The target is the C-terminal domain of a bacterial transketolase.

Target sequence: MLRDGSDVTIIANGTLTHRAMKAAEILAADGIEARVLNMASVRPIDEEAIIAAAKETGAIVTCEEHTIFGGLGSAVAEVVTENAPVLMKRLGVPGIFPPTGSANFLLDEFGMSPEGIAMTATGLIKRKS

Starting binder sequence: SFSIEELFFKYLRRLLEYAVKDPDKERAKEFVLGMIEDMLEDFDNPELLKRAREIVDEYFKQQ

Predicted starting complex, target first:
Amino acid sequence: MLRDGSDVTIIANGTLTHRAMKAAEILAADGIEARVLNMASVRPIDEEAIIAAAKETGAIVTCEEHTIFGGLGSAVAEVVTENAPVLMKRLGVPGIFPPTGSANFLLDEFGMSPEGIAMTATGLIKRKS
Amino acid sequence: SFSIEELFFKYLRRLLEYAVKDPDKERAKEFVLGMIEDMLEDFDNPELLKRAREIVDEYFKQQ
Repeated sequence: MLRDGSDVTIIANGTLTHRAMKAAEILAADGIEARVLNMASVRPIDEEAIIAAAKETGAIVTCEEHTIFGGLGSAVAEVVTENAPVLMKRLGVPGIFPPTGSANFLLDEFGMSPEGIAMTATGLIKRKS
Repeated sequence: SFSIEELFFKYLRRLLEYAVKDPDKERAKEFVLGMIEDMLEDFDNPELLKRAREIVDEYFKQQ
């Protein structure tokens, strides 16, 4: 656990961990305390940490730098759905048919900017209330 | 909230600065519009969405 918090959980892997931490700083400036988890492995995934985060924060955002299908977000959703259902949003590269190279790069870079992650988390908090 | 709008416009400005570099301007604009619509879905602020669309339209006209 890179940061503790009770209002929302952000789960990231790889290089997105720094963006998730910056997003948590943005949220903290707004009085929102975000938990940040680094999930270095999807197989096996840390089910105990995911279940605790779901029960203790009530909302989860996942961030991965690849397609959302069959990755981190899907693995987290499987754990949450069966053990501690909460609202989730998955951030990642959309679909099997990405846009052109530049547009695909933009989705990867700026769908998951610190601002994008913070906006996503804020929207999820509004929905769970 | 004041902070939500400021955060959103920072997100949008960075997104636009890179999107206008795409050689396929029409496709890039379409993706930007989709991204802001999805991002703002949870905020129930149609005026913010309208303004965001206007900004996107204007930004791509300057190409």

Every structure and every effect described here comes from computation, not from measurement.

Say we engineer D to E at position 22 and F to M at position 43 into the binder. Is the prediction a gain, a loss, or no real change in binding? A large loss. In the starting design, loop residue D22 only grazes the target's T100 and S102, while F43, in another loop, rests against target M119, T122, G123 and K126. The variant cannot be placed reliably on the target. A flexible methionine may be a poor stand-in for the flat ring, but the two effects cannot be separated.

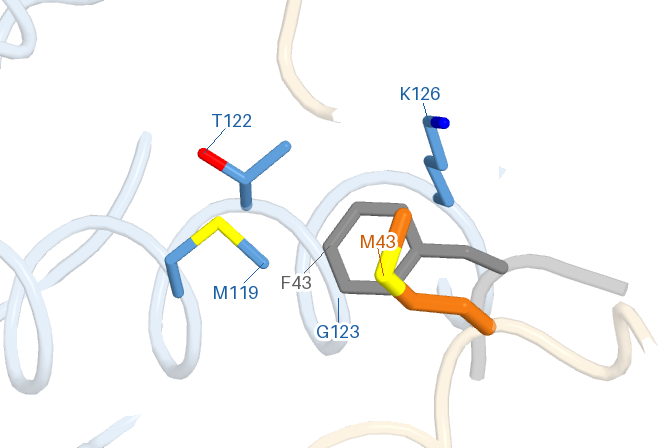
F to M at binder position 43, with the old side chain gray, the new one orange, and target M119, T122, G123 and K126 blue. These views use one predicted model apiece and draw its polar contacts as dashes; the text follows the consensus of the predictions, so the two can differ.

Hypothetically, would L to M at position 7 with D to N at position 22 make the binder worse or better? Worse, by prediction. L7, in the binder's first helix, sits among target I26, E115, A118 and M119. Methionine loses A118, perhaps fitting less snugly than branched leucine. N22 makes no lasting contact, and although binder Y18 picks up target E109, the starting design remains the running best.

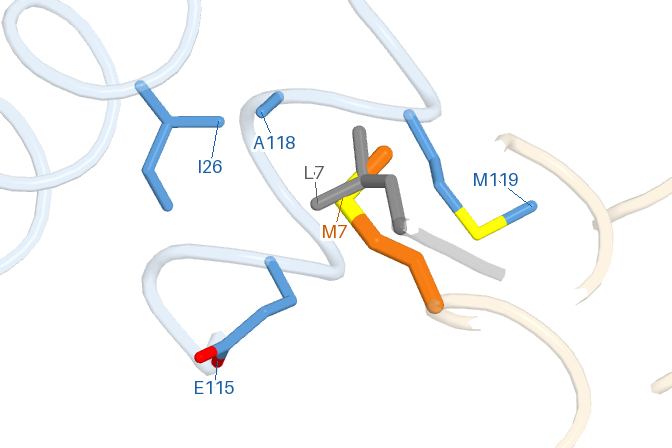
L to M at binder position 7, with target I26, E115, A118 and M119.

Is F to V at position 8 expected to enhance or reduce affinity? It is expected to reduce it sharply. F8, in the first helix, lies against target M119, and with valine no dependable bound arrangement emerges. Valine is probably too short to replace the ring's contact with methionine, and it is also less suited to a helix.

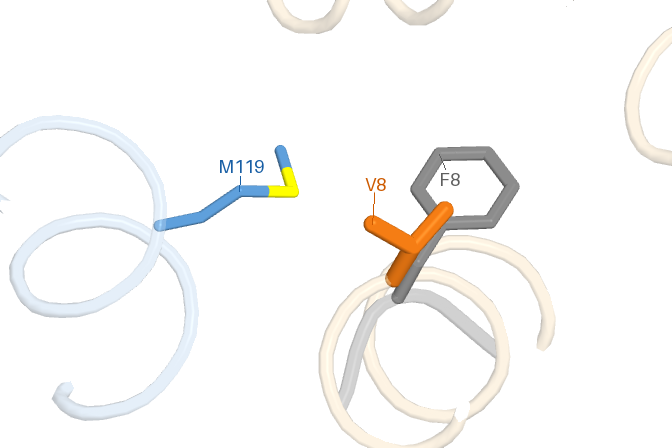
F to V at binder position 8, with target M119.

Suppose we introduce L to I at position 7 and D to Q at position 22. Does predicted binding rise, fall or hold? It falls a long way. The model no longer settles on a complex, so there are no new contacts to inspect. Isoleucine branches closer to the backbone than leucine and may sit badly between target I26 and M119, though the glutamine could also be responsible.

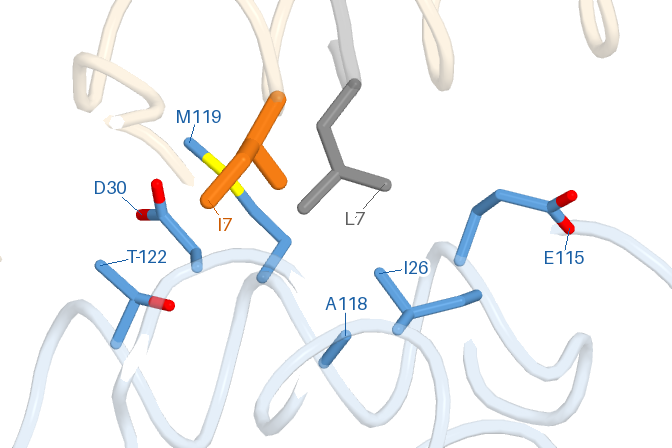
L to I at binder position 7, with target I26, D30, E115, A118, M119 and T122.

Would D to E at position 38 make the modelled binding worse or better? Neither, to any real degree. D38, in the second helix, only brushes target K89, and the longer glutamate finds no consistent partner. Binder F31 gains a contact with target F110. Keeping the same charge at the edge of the interface seems to matter little, and the starting design stays the running best.

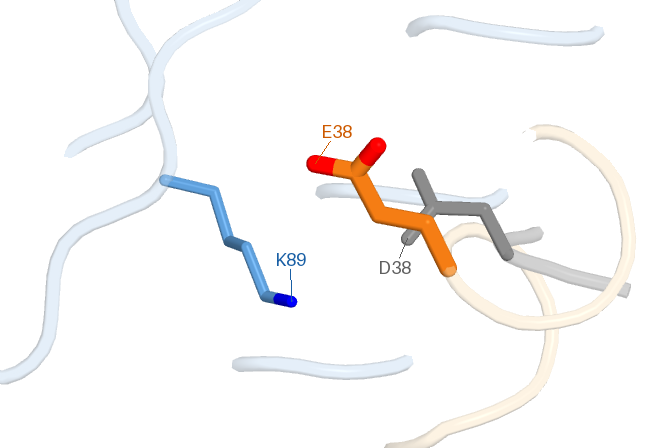
D to E at binder position 38, with target K89.

Are R to F at position 14 and F to L at position 43 expected to enhance or reduce affinity? They are expected to reduce it greatly. R14, in the first helix, leans on target F110, so a ring there might look like a natural match. Yet the pair, which also removes the F43 ring from target M119, T122, G123 and K126, yields no trustworthy complex. Either substitution could be the cause.

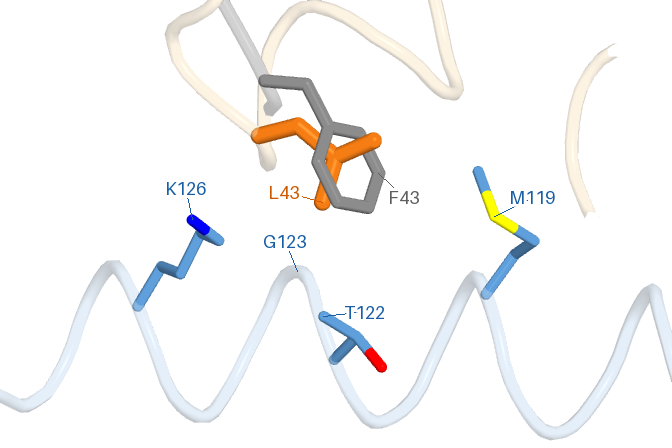
F to L at binder position 43, with target M119, T122, G123 and K126.

Say we engineer F to R at position 31. Gain, loss, or no real change in predicted binding? A gain. F31, in the second helix, touches target P99 and A103. Arginine instead lies along target E109 and forms a salt bridge with it. This stretch of the target carries acidic side chains, which probably suit a long, positive residue better than a ring. The R31 design becomes the running best.

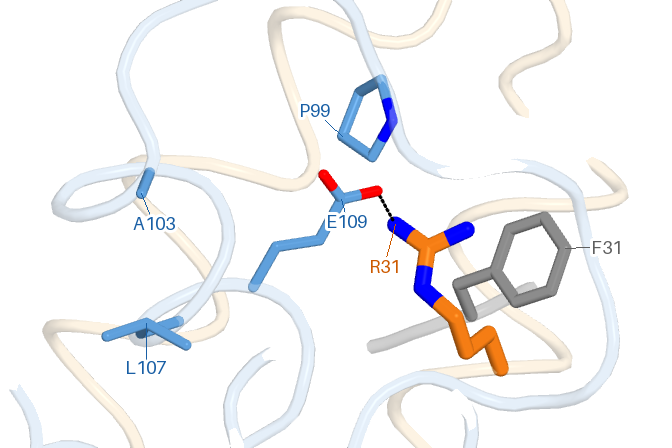
F to R at binder position 31, with target P99, A103, L107 and E109.

Hypothetically, would I to T at position 4 with F to W at position 8 leave the binder worse or better? Much worse, the prediction says. In the running best, I4 in the first helix lightly touches target M119 and T122, and F8 rests on M119. The variant's placement is too uncertain to interpret. A more polar threonine or a bulkier tryptophan could each upset this nonpolar cluster.

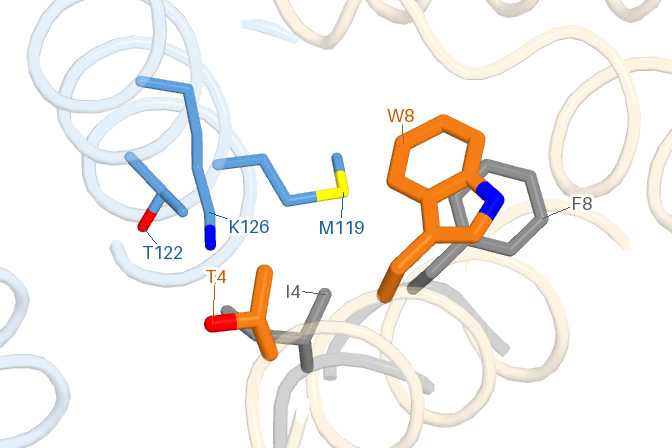
I to T at binder position 4 and F to W at position 8, with target M119, T122 and K126.

Are D to M at position 22 and D to E at position 38 expected to enhance or reduce affinity? They are expected to enhance it. Neither aspartate has a stable target contact in the running best. M22 now reaches target A103, L106 and L107, a greasy patch well suited to methionine, while E38 still has no partner.

The binder also shifts. Its I4 settles on target M119 and its Y18 trades D108 for L106 and F110, while its R31 loses the E109 salt bridge and its M35 leaves F110. Since E38 alone did little earlier, M22 is the likelier contributor, but it is never tested by itself. Both substitutions enter the running best.

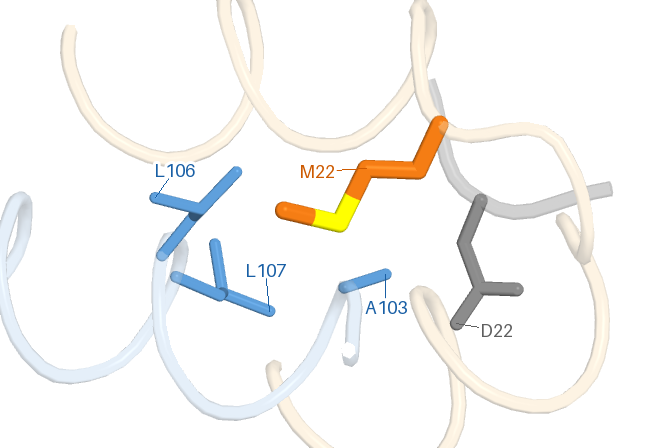
D to M at binder position 22, with target A103, L106 and L107.

Suppose we put in S to F at position 3 and Y to N at position 18. Does predicted binding rise, fall or hold? It rises. Both sit in the first helix. S3 has no regular contact, whereas F3 lies against target I26 and D30, extending the interface. Y18 covers target L106, L107 and F110, and the smaller N18 keeps only F110. Elsewhere, binder R31 gains target N104 and binder V32 loses L107. The added ring may bury useful surface, but the improvement belongs to the pair, and both are carried forward.

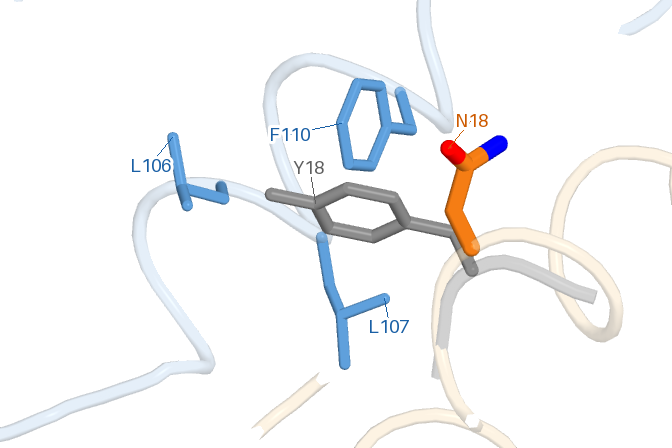
Y to N at binder position 18, with target L106, L107 and F110.

Would F to W at both positions 3 and 8 make the modelled binding worse or better? Far worse. F3 on target I26 and D30 and F8 on target M119 both give way to larger rings, and no convincing complex results. This is the second round in which W8 accompanies such a loss, which suggests crowding near M119, although it is never tried alone.

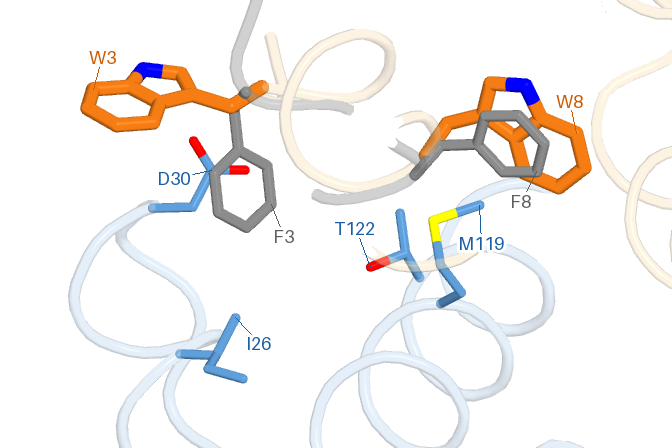
F to W at binder positions 3 and 8, with target I26, D30, M119 and T122.

Are Y to T at position 11 and D to S at position 42 expected to enhance or reduce affinity? They are expected to reduce it heavily. Y11, in the first helix, lies over target G111, E115 and G116, where the glycines leave room for a ring. Threonine only skims S113, E115 and G116. Loop residue D42 forms salt bridges with target K89 and R127, and serine loses both while still touching G123 and R127. Binder A19 also loses target L107, and binder M39 loses G116. Lost packing and lost charge pairing may both contribute.

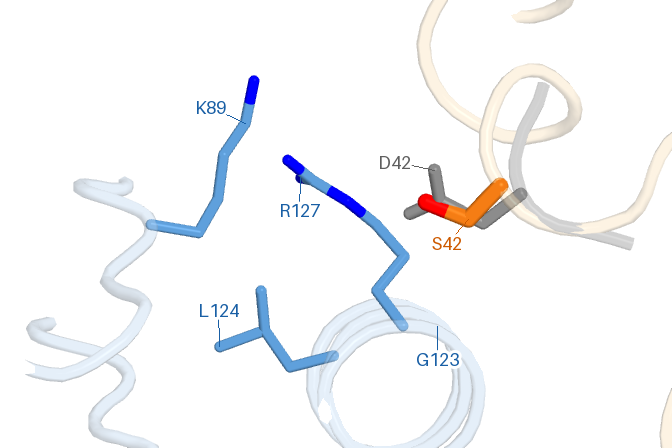
D to S at binder position 42, with target K89, G123, L124 and R127.

Say we engineer M to W at position 35. Gain, loss, or no real change in predicted binding? A large loss. M35, in the second helix, rests on target L107. Tryptophan meets the charged D108 instead, and binder A19 loses its own contact with L107. The rigid double ring is probably too bulky for a space that methionine can bend into.

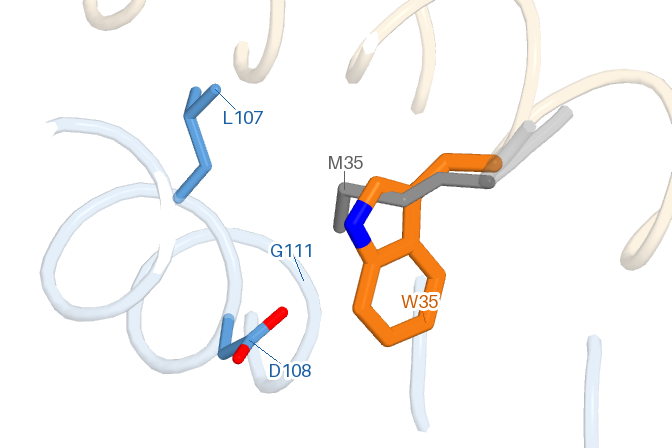
M to W at binder position 35, with target L107, D108 and G111.

Hypothetically, would R to K at position 31 with F to L at position 43 make the binder worse or better? Far worse, by prediction. R31 by now touches target N104 and L107 and forms a salt bridge with D108, and lysine preserves all of that. L43, however, gives up the ring's packing against target M119, T122, G123 and K126, leaving a backbone hydrogen bond to K126. The contacts point toward position 43, though this round does not isolate it.

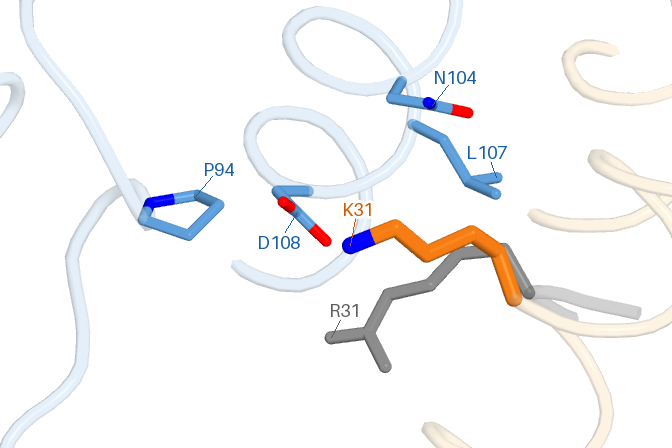
R to K at binder position 31, with target P94, N104, L107 and D108.

Are A to E at position 19 and L to I at position 40 expected to enhance or reduce affinity? They are expected to reduce it steeply. A19, in the first helix, tucks against target L107, whereas glutamate ends up near the like charge of target E109. In the second helix, the faint contact of L40 with target M119 disappears with isoleucine.

The binder moves, its R14 and N18 meeting target D108 and its M22 meeting F105. Its Y11, N18 and M22 lose G111, F110 and A103, respectively. Charge repulsion is a plausible cause, but I40 may share the blame.

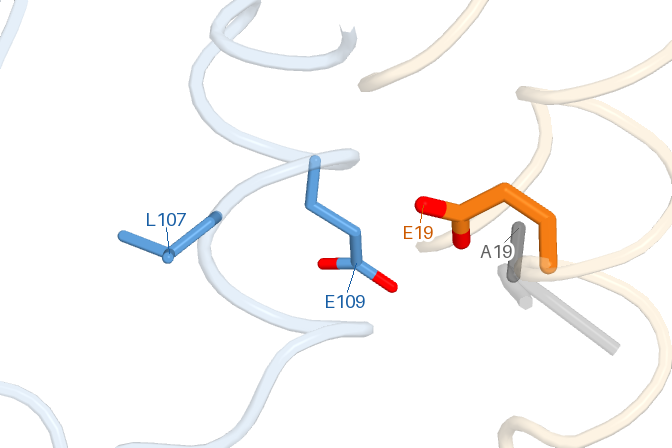
A to E at binder position 19, with target L107 and E109.

Suppose we introduce Y to R at position 11 and N to I at position 18. Does predicted binding rise, fall or hold? It falls sharply. R11 touches target F110 and forms a salt bridge with E115, but no longer covers G111 and G116. I18 moves from target F110 to L106. As the binder shifts, its A19, M22 and R31 lose target L107, L106 and N104, respectively. The new salt bridge apparently cannot make up for the packing that the pair disturbs.

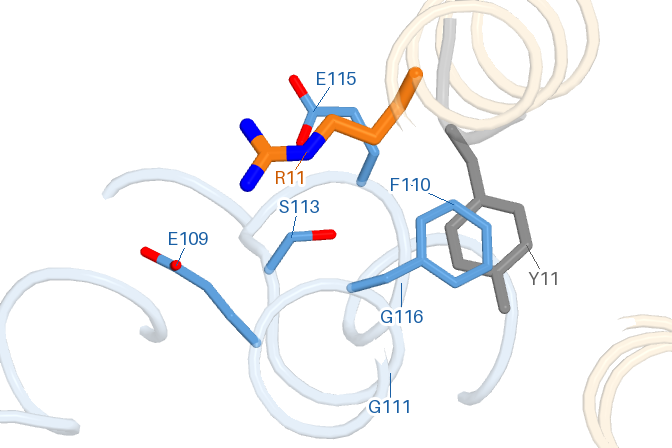
Y to R at binder position 11, with target E109, F110, G111, S113, E115 and G116.

The best design overall carries S to F at position 3, Y to N at position 18, D to M at position 22, F to R at position 31 and D to E at position 38. It is predicted to bind far better than the starting design, and its interface is modelled with confidence.

Final binder sequence: SFFIEELFFKYLRRLLENAVKMPDKERAKERVLGMIEEMLEDFDNPELLKRAREIVDEYFKQQ

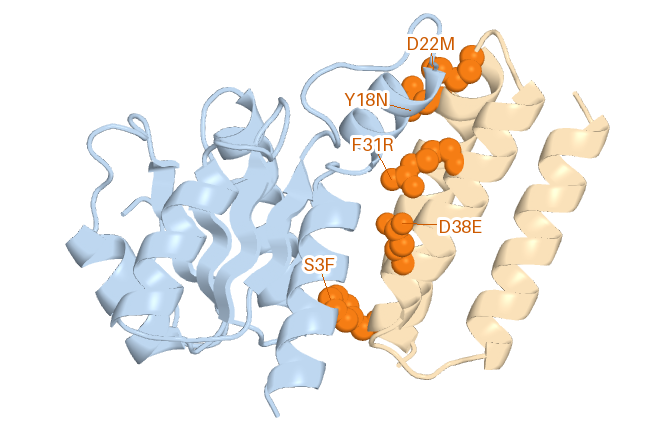
The whole final complex, with the target pale blue, the binder pale orange, and side chains that differ from the start as orange spheres.

So what does this target want from a binder? The predictions favor close nonpolar packing around target M119, supplied by binder I4, L7, F8, M39 and F43. Beside these, they favor designs with F3 against target I26 and the flat ring of Y11 over target G111 and G116. The target patch of A103, L106 and L107 suits a small A19 and flexible methionines at binder positions 22 and 35, with N18 next door on target F110.

Charges appear to work best facing their opposites: binder R31 with target D108, R14 with target E115, and D42 with target K89 and R127. Position 38 seems indifferent to the choice between D and E.

The predictions most directly disfavor valine at position 8 and tryptophan at position 35. With less certainty, because these substitutions come in pairs, they also argue against replacing L7, Y11 or F43, enlarging F8, removing the charge at position 42, or placing an acid at position 19, near target E109.